The target is a corrinoid methyltransferase.

Target sequence: MSKKILEQLTEAVSNGNDDLTKELVSQGIEAGLTPTEIINGMSPGAREAGRKFATGEYFLPELMMAGEAMNAGVQILIPYMTGDASPKSIGKVVIGSVEGDVHDIGKNIIAALLRADGFEVIDLGVDVPADTFIEAVKKEQPEILGLGSYMSTTLKGIEDTMDLLVKESLRDKVKVLMGGVAVFPQYVQRIGGDGYAEDADGAIREAKRLIGGE

Starting nanobody, numbered sequentially rather than by an antibody scheme: QVQLQESGGGLVQPGGSLRLSCAASGDLSIANFVGWYRQAPGHQRELVAVKLSGGFTIYTESVKGRFTISRDNARKMVYLQMNSLKPEDTAVYYCNAVRFLSRRSYKDFNAYWGQGTQVTVSS

Backbone model:
Amino acid sequence: MSKKILEQLTEAVSNGNDDLTKELVSQGIEAGLTPTEIINGMSPGAREAGRKFATGEYFLPELMMAGEAMNAGVQILIPYMTGDASPKSIGKVVIGSVEGDVHDIGKNIIAALLRADGFEVIDLGVDVPADTFIEAVKKEQPEILGLGSYMSTTLKGIEDTMDLLVKESLRDKVKVLMGGVAVFPQYVQRIGGDGYAEDADGAIREAKRLIGGE
Amino acid sequence: QVQLQESGGGLVQPGGSLRLSCAASGDLSIANFVGWYRQAPGHQRELVAVKLSGGFTIYTESVKGRFTISRDNARKMVYLQMNSLKPEDTAVYYCNAVRFLSRRSYKDFNAYWGQGTQVTVSS
């Protein structure tokens, strides 16, 4: 019974079926499966979608739909999570577009690719205030905080988040990866970010560098 | 509706360059993604490059640093600049465009394909 739910979760995520994924997550909780076990059932589906994207069997929308299906399941699990990471991920990433910024397509592509590569992703969405990023860092204890800014007028959201990380004595507990069309390398260096991503492939490479160097 | 036609393929020696062009008959600016795929004899079609209208690009690993995708919505063109060509790049190359039918969901999209152009890298 529990193994059947986990196998169905893998298939639902791989097929980008967000409604079925949500239903199966709820069934798993009712059956006594832990959030870690349920995430481990979904992750192979995201990896399979990544493989199909690499071979051209999936277009980018299908990969994004698989990422959305897994994200829908993760959102149901968030209230049940203790903050301890699953051993079946290569690292945990909290990601979001900063306050005032509502661009989501680029962030969603990066999230889908990170999940396909085996990262655990907590997606805070768009227009995310600095204090919301801080609360997520405290609760989830991610290896990486991903900050997206897609307009020059929203770069302040990155700066406010960095300032709050320092004020809360969290700056040394998380690696900060910055991206989006408004972000450039000299800016990241100036404000003390740990990594910069100019494109989606760069974001994945930098995420691996930031966790894999230790 | 968008119709796509590739050109610029041909025979080239290893280490050479080609520039593929893809002409669109409709408004290319409505495409959320444009891309290039390739298929060698006896192989599945594979992704080469995808470009988001907002600037993001994705390349398959084997072409990174050698190939560059670009788009010109005003001229209704998608390009693939291919440098440092290898025999393994021999394939039919297909231009692709994808349009989402909803801003809030990826479930509904149209995909448009060209007919393909042959690239042969002589050994």

Every structure and binding effect described here is predicted by computation, not measured.

## Mutant 1

Binder Phe33 in CDR1 rests against target Leu60 and Pro61, while Asn96 in CDR3 grazes target Phe59. Can Phe33Ile/Asn96Leu be regarded as beneficial for binding?

Prediction: No, it is highly detrimental. No reliable bound structure emerges. Losing the ring against a hydrophobic patch may be responsible, but the two mutations cannot be separated.

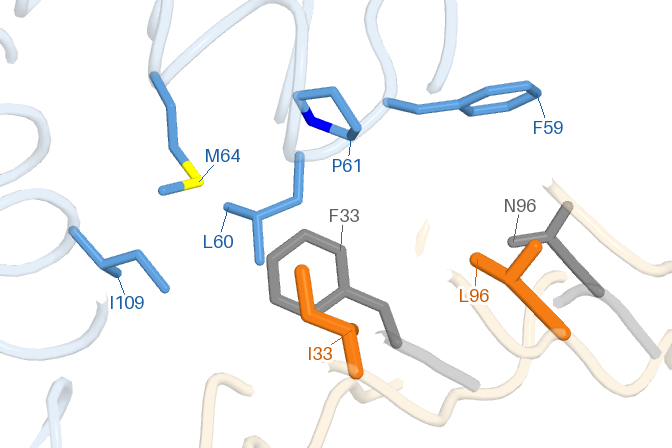
Phe33Ile/Asn96Leu near target Phe59, Leu60 and Pro61, with old side chains gray, new ones orange and target residues blue. Throughout, dashed lines are the polar contacts of just the one model drawn; the text goes by what most predictions agree on, which may be fewer bonds.

## Mutant 2

Binder Ala111 in CDR3 touches target Phe59. Is Ala111Met a good idea or a bad one?

Prediction: Good idea; modelled affinity rises. Methionine reaches both Phe59 and Pro61 of the target, probably covering nonpolar surface that a methyl group leaves exposed. This mutant becomes the parent.

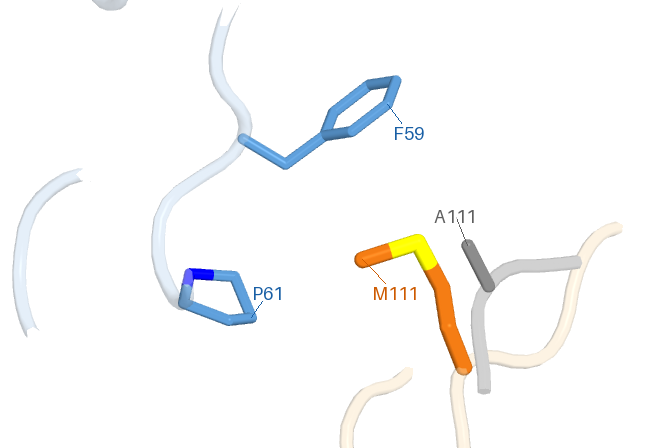
Ala111Met beside target Phe59 and Pro61.

## Mutant 3

In the binder's CDR2, Gly54 skims target Val181, and Phe56 lies against target Ile110, Asp199 and Ala200. How does Gly54Asn/Phe56Thr affect the favourability of binding?

Prediction: It goes down sharply. The binder can no longer be placed with confidence. The loop may need glycine's flexibility or a nonpolar residue at 56, but neither mutation is tested alone.

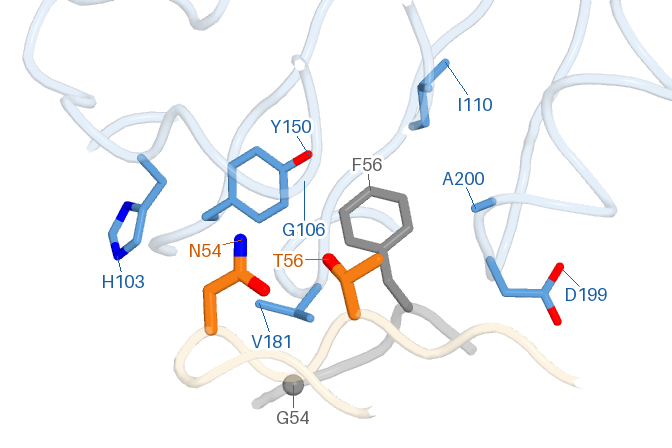
Gly54Asn/Phe56Thr near target Ile110, Val181, Asp199 and Ala200.

## Mutant 4

Binder Tyr106 in CDR3 contacts target Met64, Glu68 and Asn108, hydrogen bonding to the last. Up, down or flat: where does Tyr106Arg take binding?

Prediction: Down. Arginine forms salt bridges with target Glu68 and Asp104 but gives up Met64 and Asn108. The charge pairs apparently do not repay the lost ring packing and hydrogen bond.

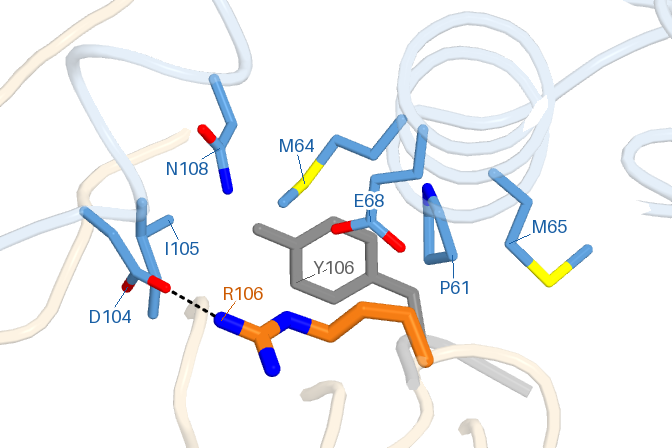
Tyr106Arg among target Met64, Glu68, Asp104 and Asn108.

## Mutant 5

Binder Thr57 in CDR2 only brushes target Asp199, Ala200 and Asp201, while binder Tyr106 meets target Met64, Glu68 and Asn108. Does Thr57Arg/Tyr106Val benefit engagement of the target?

Prediction: No, it is detrimental. Arginine stays as peripheral as threonine. Valine touches target Met64, Met65 and Glu68 but loses the Asn108 hydrogen bond, a plausible cause, though either mutation could contribute.

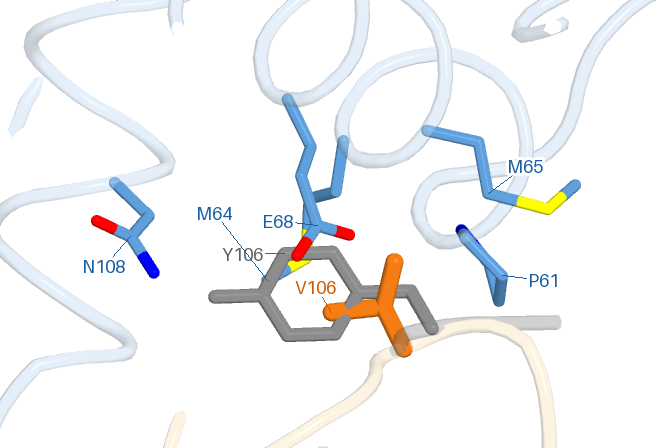
Tyr106Val among target Met64, Met65, Glu68 and Asn108.

## Mutant 6

In CDR2, binder Leu52 touches target Ile105, and binder Ile58 touches target Phe53 and Ala200. Leu52Thr/Ile58Leu: good idea or bad?

Prediction: Good idea; expected affinity rises. Threonine keeps target Ile105, leucine settles against target Leu113, Ala200 and Asp201, and binder Thr57 gains a backbone-to-backbone hydrogen bond with Ala200. Together the mutations seem to seat CDR2 better, and both join the parent.

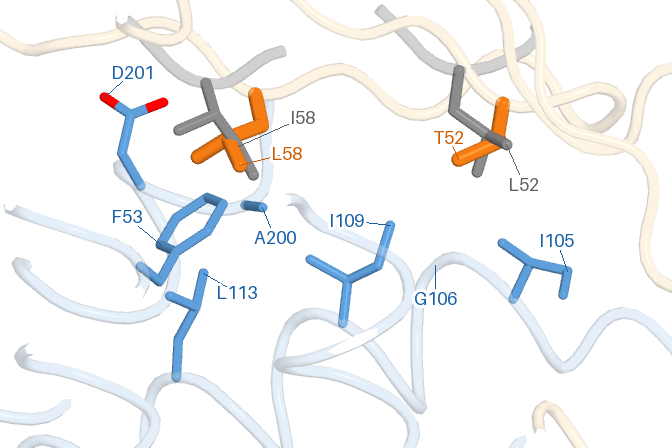
Leu52Thr/Ile58Leu near target Phe53, Ile105, Leu113, Ala200 and Asp201.

## Mutant 7

Binder Phe100 in CDR3 lies on target Pro61 and Met64. What does Phe100Leu do to the favourability of binding?

Prediction: It goes down. Leucine loses both contacts and merely grazes target Ile105, suggesting that this patch needs the ring's reach and flat face.

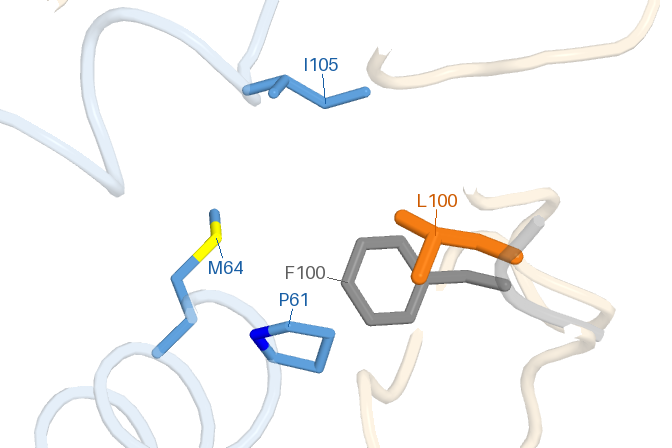
Phe100Leu near target Pro61, Met64 and Ile105.

## Mutant 8

Binder Thr52 sits against target Ile105. Does Thr52Tyr send binding up or down, or leave it flat?

Prediction: Far down. Tyrosine touches target Ile105 and Gly106, but binder Phe33 leaves target Pro61, and binder Lys64 loses its salt bridge to target Asp199. The bulky ring probably pushes the interface out of register.

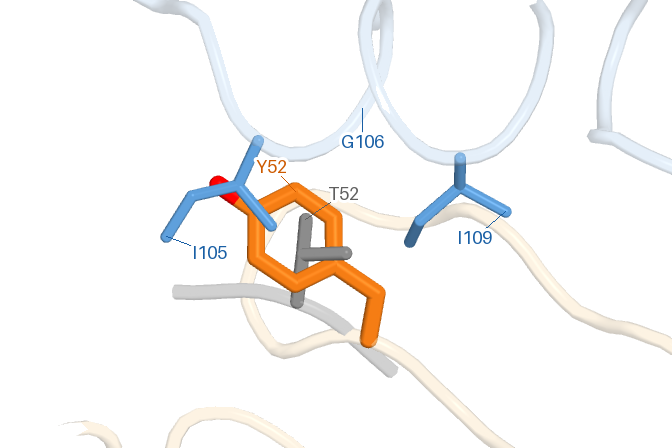
Thr52Tyr beside target Ile105, Gly106 and Ile109.

## Mutant 9

Binder Leu58 nestles against target Leu113, Ala200 and Asp201. Can Leu58Ser be considered beneficial?

Prediction: No, it is severely detrimental, leaving no trustworthy model of the complex. Small, polar serine presumably cannot fill the largely hydrophobic space that leucine occupies.

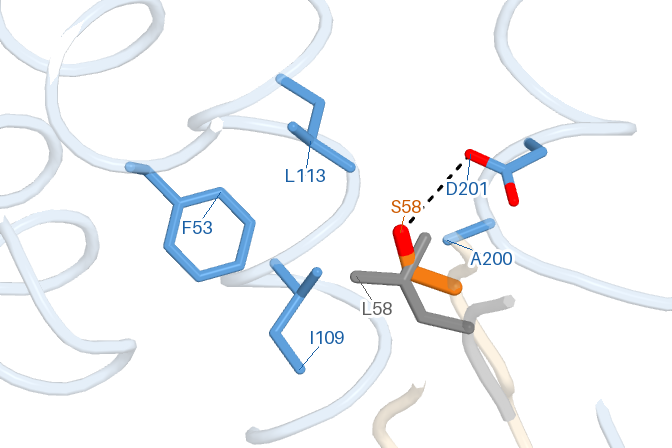
Leu58Ser near target Leu113, Ala200 and Asp201.

## Mutant 10

Binder Arg104 in CDR3 makes only glancing contact with target Glu68. Is Arg104Asn a good or bad idea?

Prediction: Neither, really; computed binding holds about steady. Asparagine is equally remote from that glutamate, so the charge seems to matter little. The parent keeps arginine.

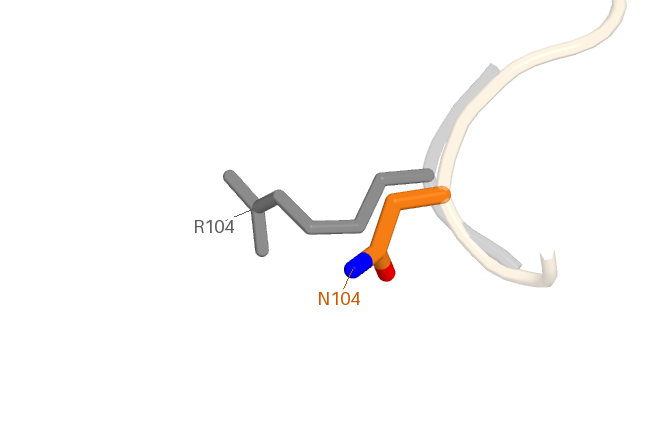
Arg104Asn, with no target residue close enough to draw.

## Mutant 11

In the current parent, binder Phe56 contacts target Gly106, Ile110, Tyr150, Gly180, Asp199 and Ala200. How does the favourability of binding respond to Phe56Val?

Prediction: It goes up. Valine retains only target Gly106 and Tyr150, so the contacts do not explain the gain. A compact nonpolar group may fit with less strain. The mutation is carried forward.

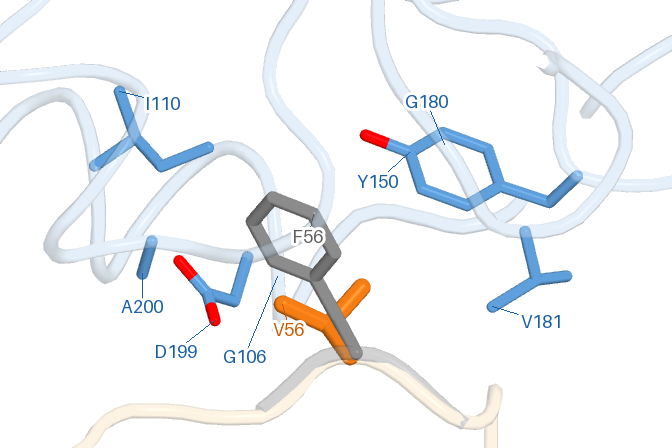
Phe56Val among target Gly106, Ile110, Tyr150 and Ala200.

## Mutant 12

Binder Phe109 in CDR3 presses on target Pro61 and Met65. Up, down or flat for Phe109Trp?

Prediction: Down. Tryptophan adds target Glu62, but binder framework residues Gln44 and Arg45 lose their hold on target Gly56, Glu57 and Phe59. The larger ring may tilt the binder away from that loop.

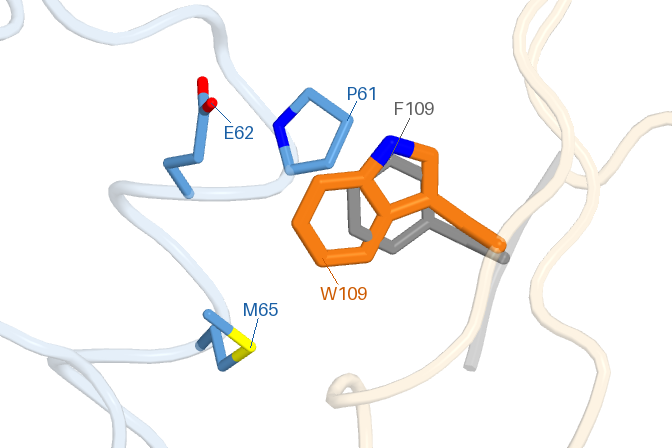
Phe109Trp beside target Pro61, Glu62 and Met65.

## Mutant 13

Binder Gly55 in CDR2 scarcely reaches target Val181. Is Gly55Asn beneficial for binding?

Prediction: No, it is detrimental. Asparagine makes fuller contact with Val181, and binder Lys107 regains a salt bridge to target Asp18, so contacts do not account for the loss. The turn may favour glycine's backbone freedom.

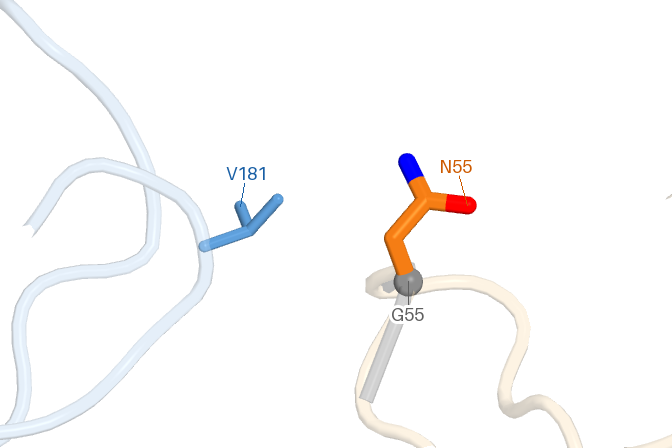
Gly55Asn beside target Val181.

## Mutant 14

Binder Phe100 now covers target Pro61, Met64 and Ile105, and binder Met111 covers target Phe59 and Pro61. Phe100Leu/Met111Ala: good idea or bad?

Prediction: Bad idea; modelled binding drops steeply. Neither new residue keeps a stable target contact, and binder Tyr37 and Gln44 lose their hydrogen bonds to the target backbone. Leucine and alanine each fare worse at these positions in earlier comparisons, so both probably contribute.

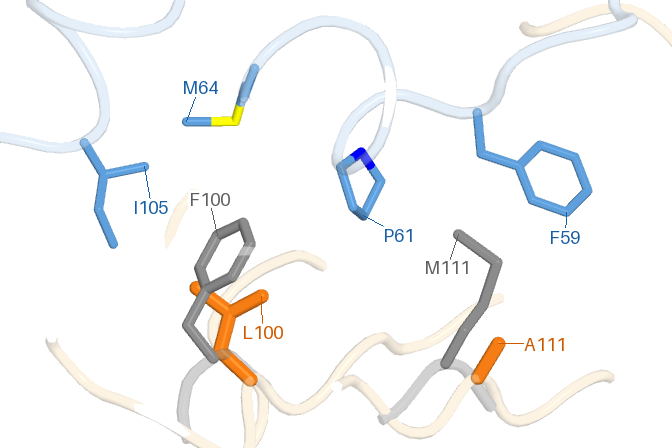
Phe100Leu/Met111Ala near target Phe59, Pro61, Met64 and Ile105.

## Mutant 15

Binder Leu58 contacts target Leu113, Ala200 and Asp201, while Lys107 in CDR3 forms a salt bridge with target Asp19. How does Leu58Met/Lys107Trp change the favourability of binding?

Prediction: It falls greatly, and the bound arrangement becomes uncertain. Tryptophan replaces a complementary charge with bulk, and methionine may fit less snugly than leucine. Either could be responsible.

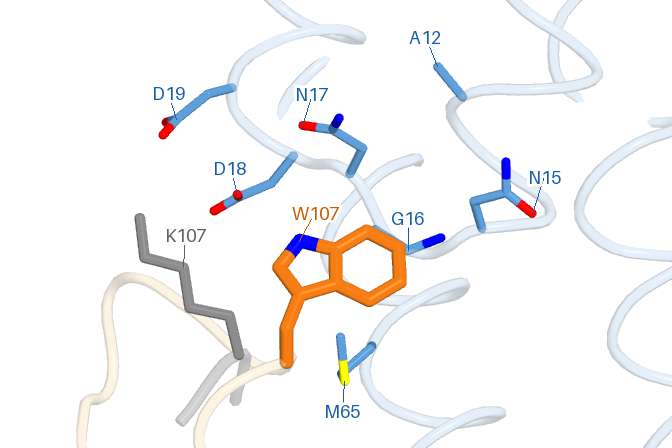
Lys107Trp, laid onto the parent's pose, near target Asp18, Asp19 and Met65.

## Mutant 16

Binder Tyr59 in CDR2 hydrogen bonds through its backbone to target Asp201. Is binding up, down or flat with Tyr59Asn?

Prediction: Essentially flat. Asparagine keeps the backbone bond, which probably explains the tolerance. The parent retains tyrosine.

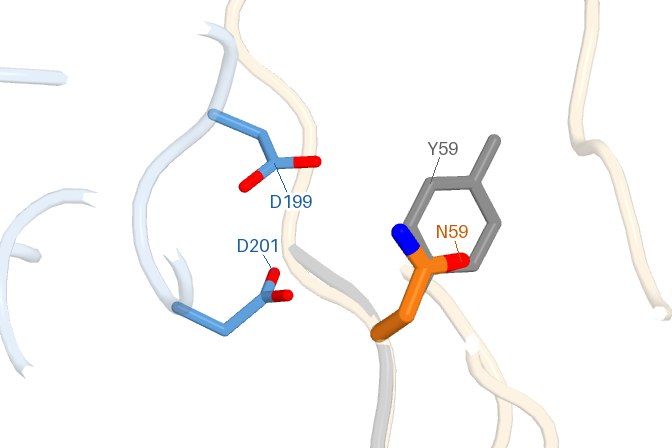
Tyr59Asn near target Asp199 and Asp201.

## Mutant 17

Binder Val50 in CDR2 touches target Leu60, and binder Phe100 touches target Pro61, Met64 and Ile105. Can Val50Ile/Phe100Tyr be regarded as beneficial?

Prediction: No, it is detrimental. Isoleucine still meets target Leu60, but tyrosine keeps only Ile105. Its hydroxyl may suit the nonpolar patch poorly, although extra bulk at binder position 50 could also matter.

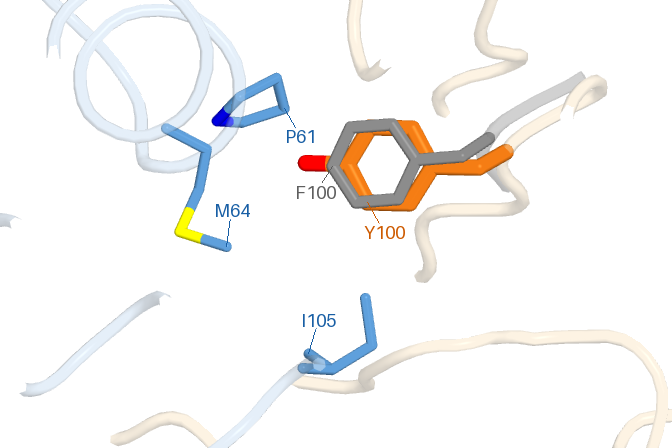
Phe100Tyr near target Pro61, Met64 and Ile105.

## What the target favours

The best design carries Leu52Thr/Phe56Val/Ile58Leu/Ala111Met. It has a confidently modelled interface and is predicted to bind far better than the starting nanobody.

Final sequence: QVQLQESGGGLVQPGGSLRLSCAASGDLSIANFVGWYRQAPGHQRELVAVKTSGGVTLYTESVKGRFTISRDNARKMVYLQMNSLKPEDTAVYYCNAVRFLSRRSYKDFNMYWGQGTQVTVSS

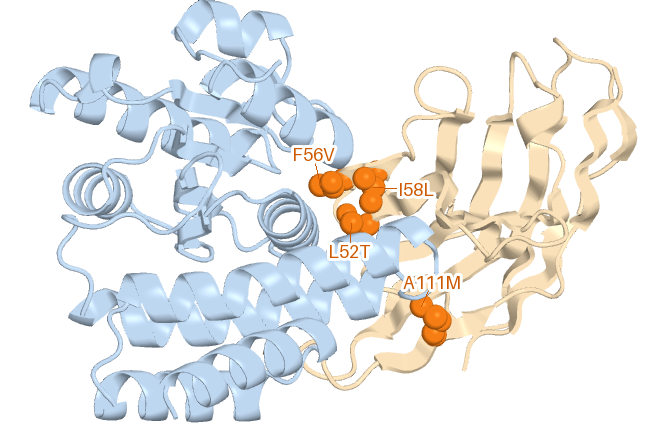
The final complex, with the target pale blue, the binder pale orange and the mutated side chains as orange spheres.

The predictions favour hydrophobic cover over target Phe59, Leu60, Pro61, Met64 and Met65. On the binder, that means phenylalanine at 100 and 109, a long nonpolar methionine at 111, and probably phenylalanine at 33. Binder Tyr106 extends this surface and adds a hydrogen bond to target Asn108.

In CDR2, they favour leucine at 58 against target Leu113 and Ala200, compact side chains at 52 and 56 (threonine and valine), and glycine at 55 and possibly 54. Binder positions 59 and 104 tolerate asparagine.

They disfavour large rings at binder positions 52 and 56, a small polar residue at 58, smaller side chains at 100 or 111, tryptophan at 109, and trading Tyr106 for a charge. Extra contacts alone do not ensure better predicted binding: a side chain seems to help most when it fits without displacing its neighbours.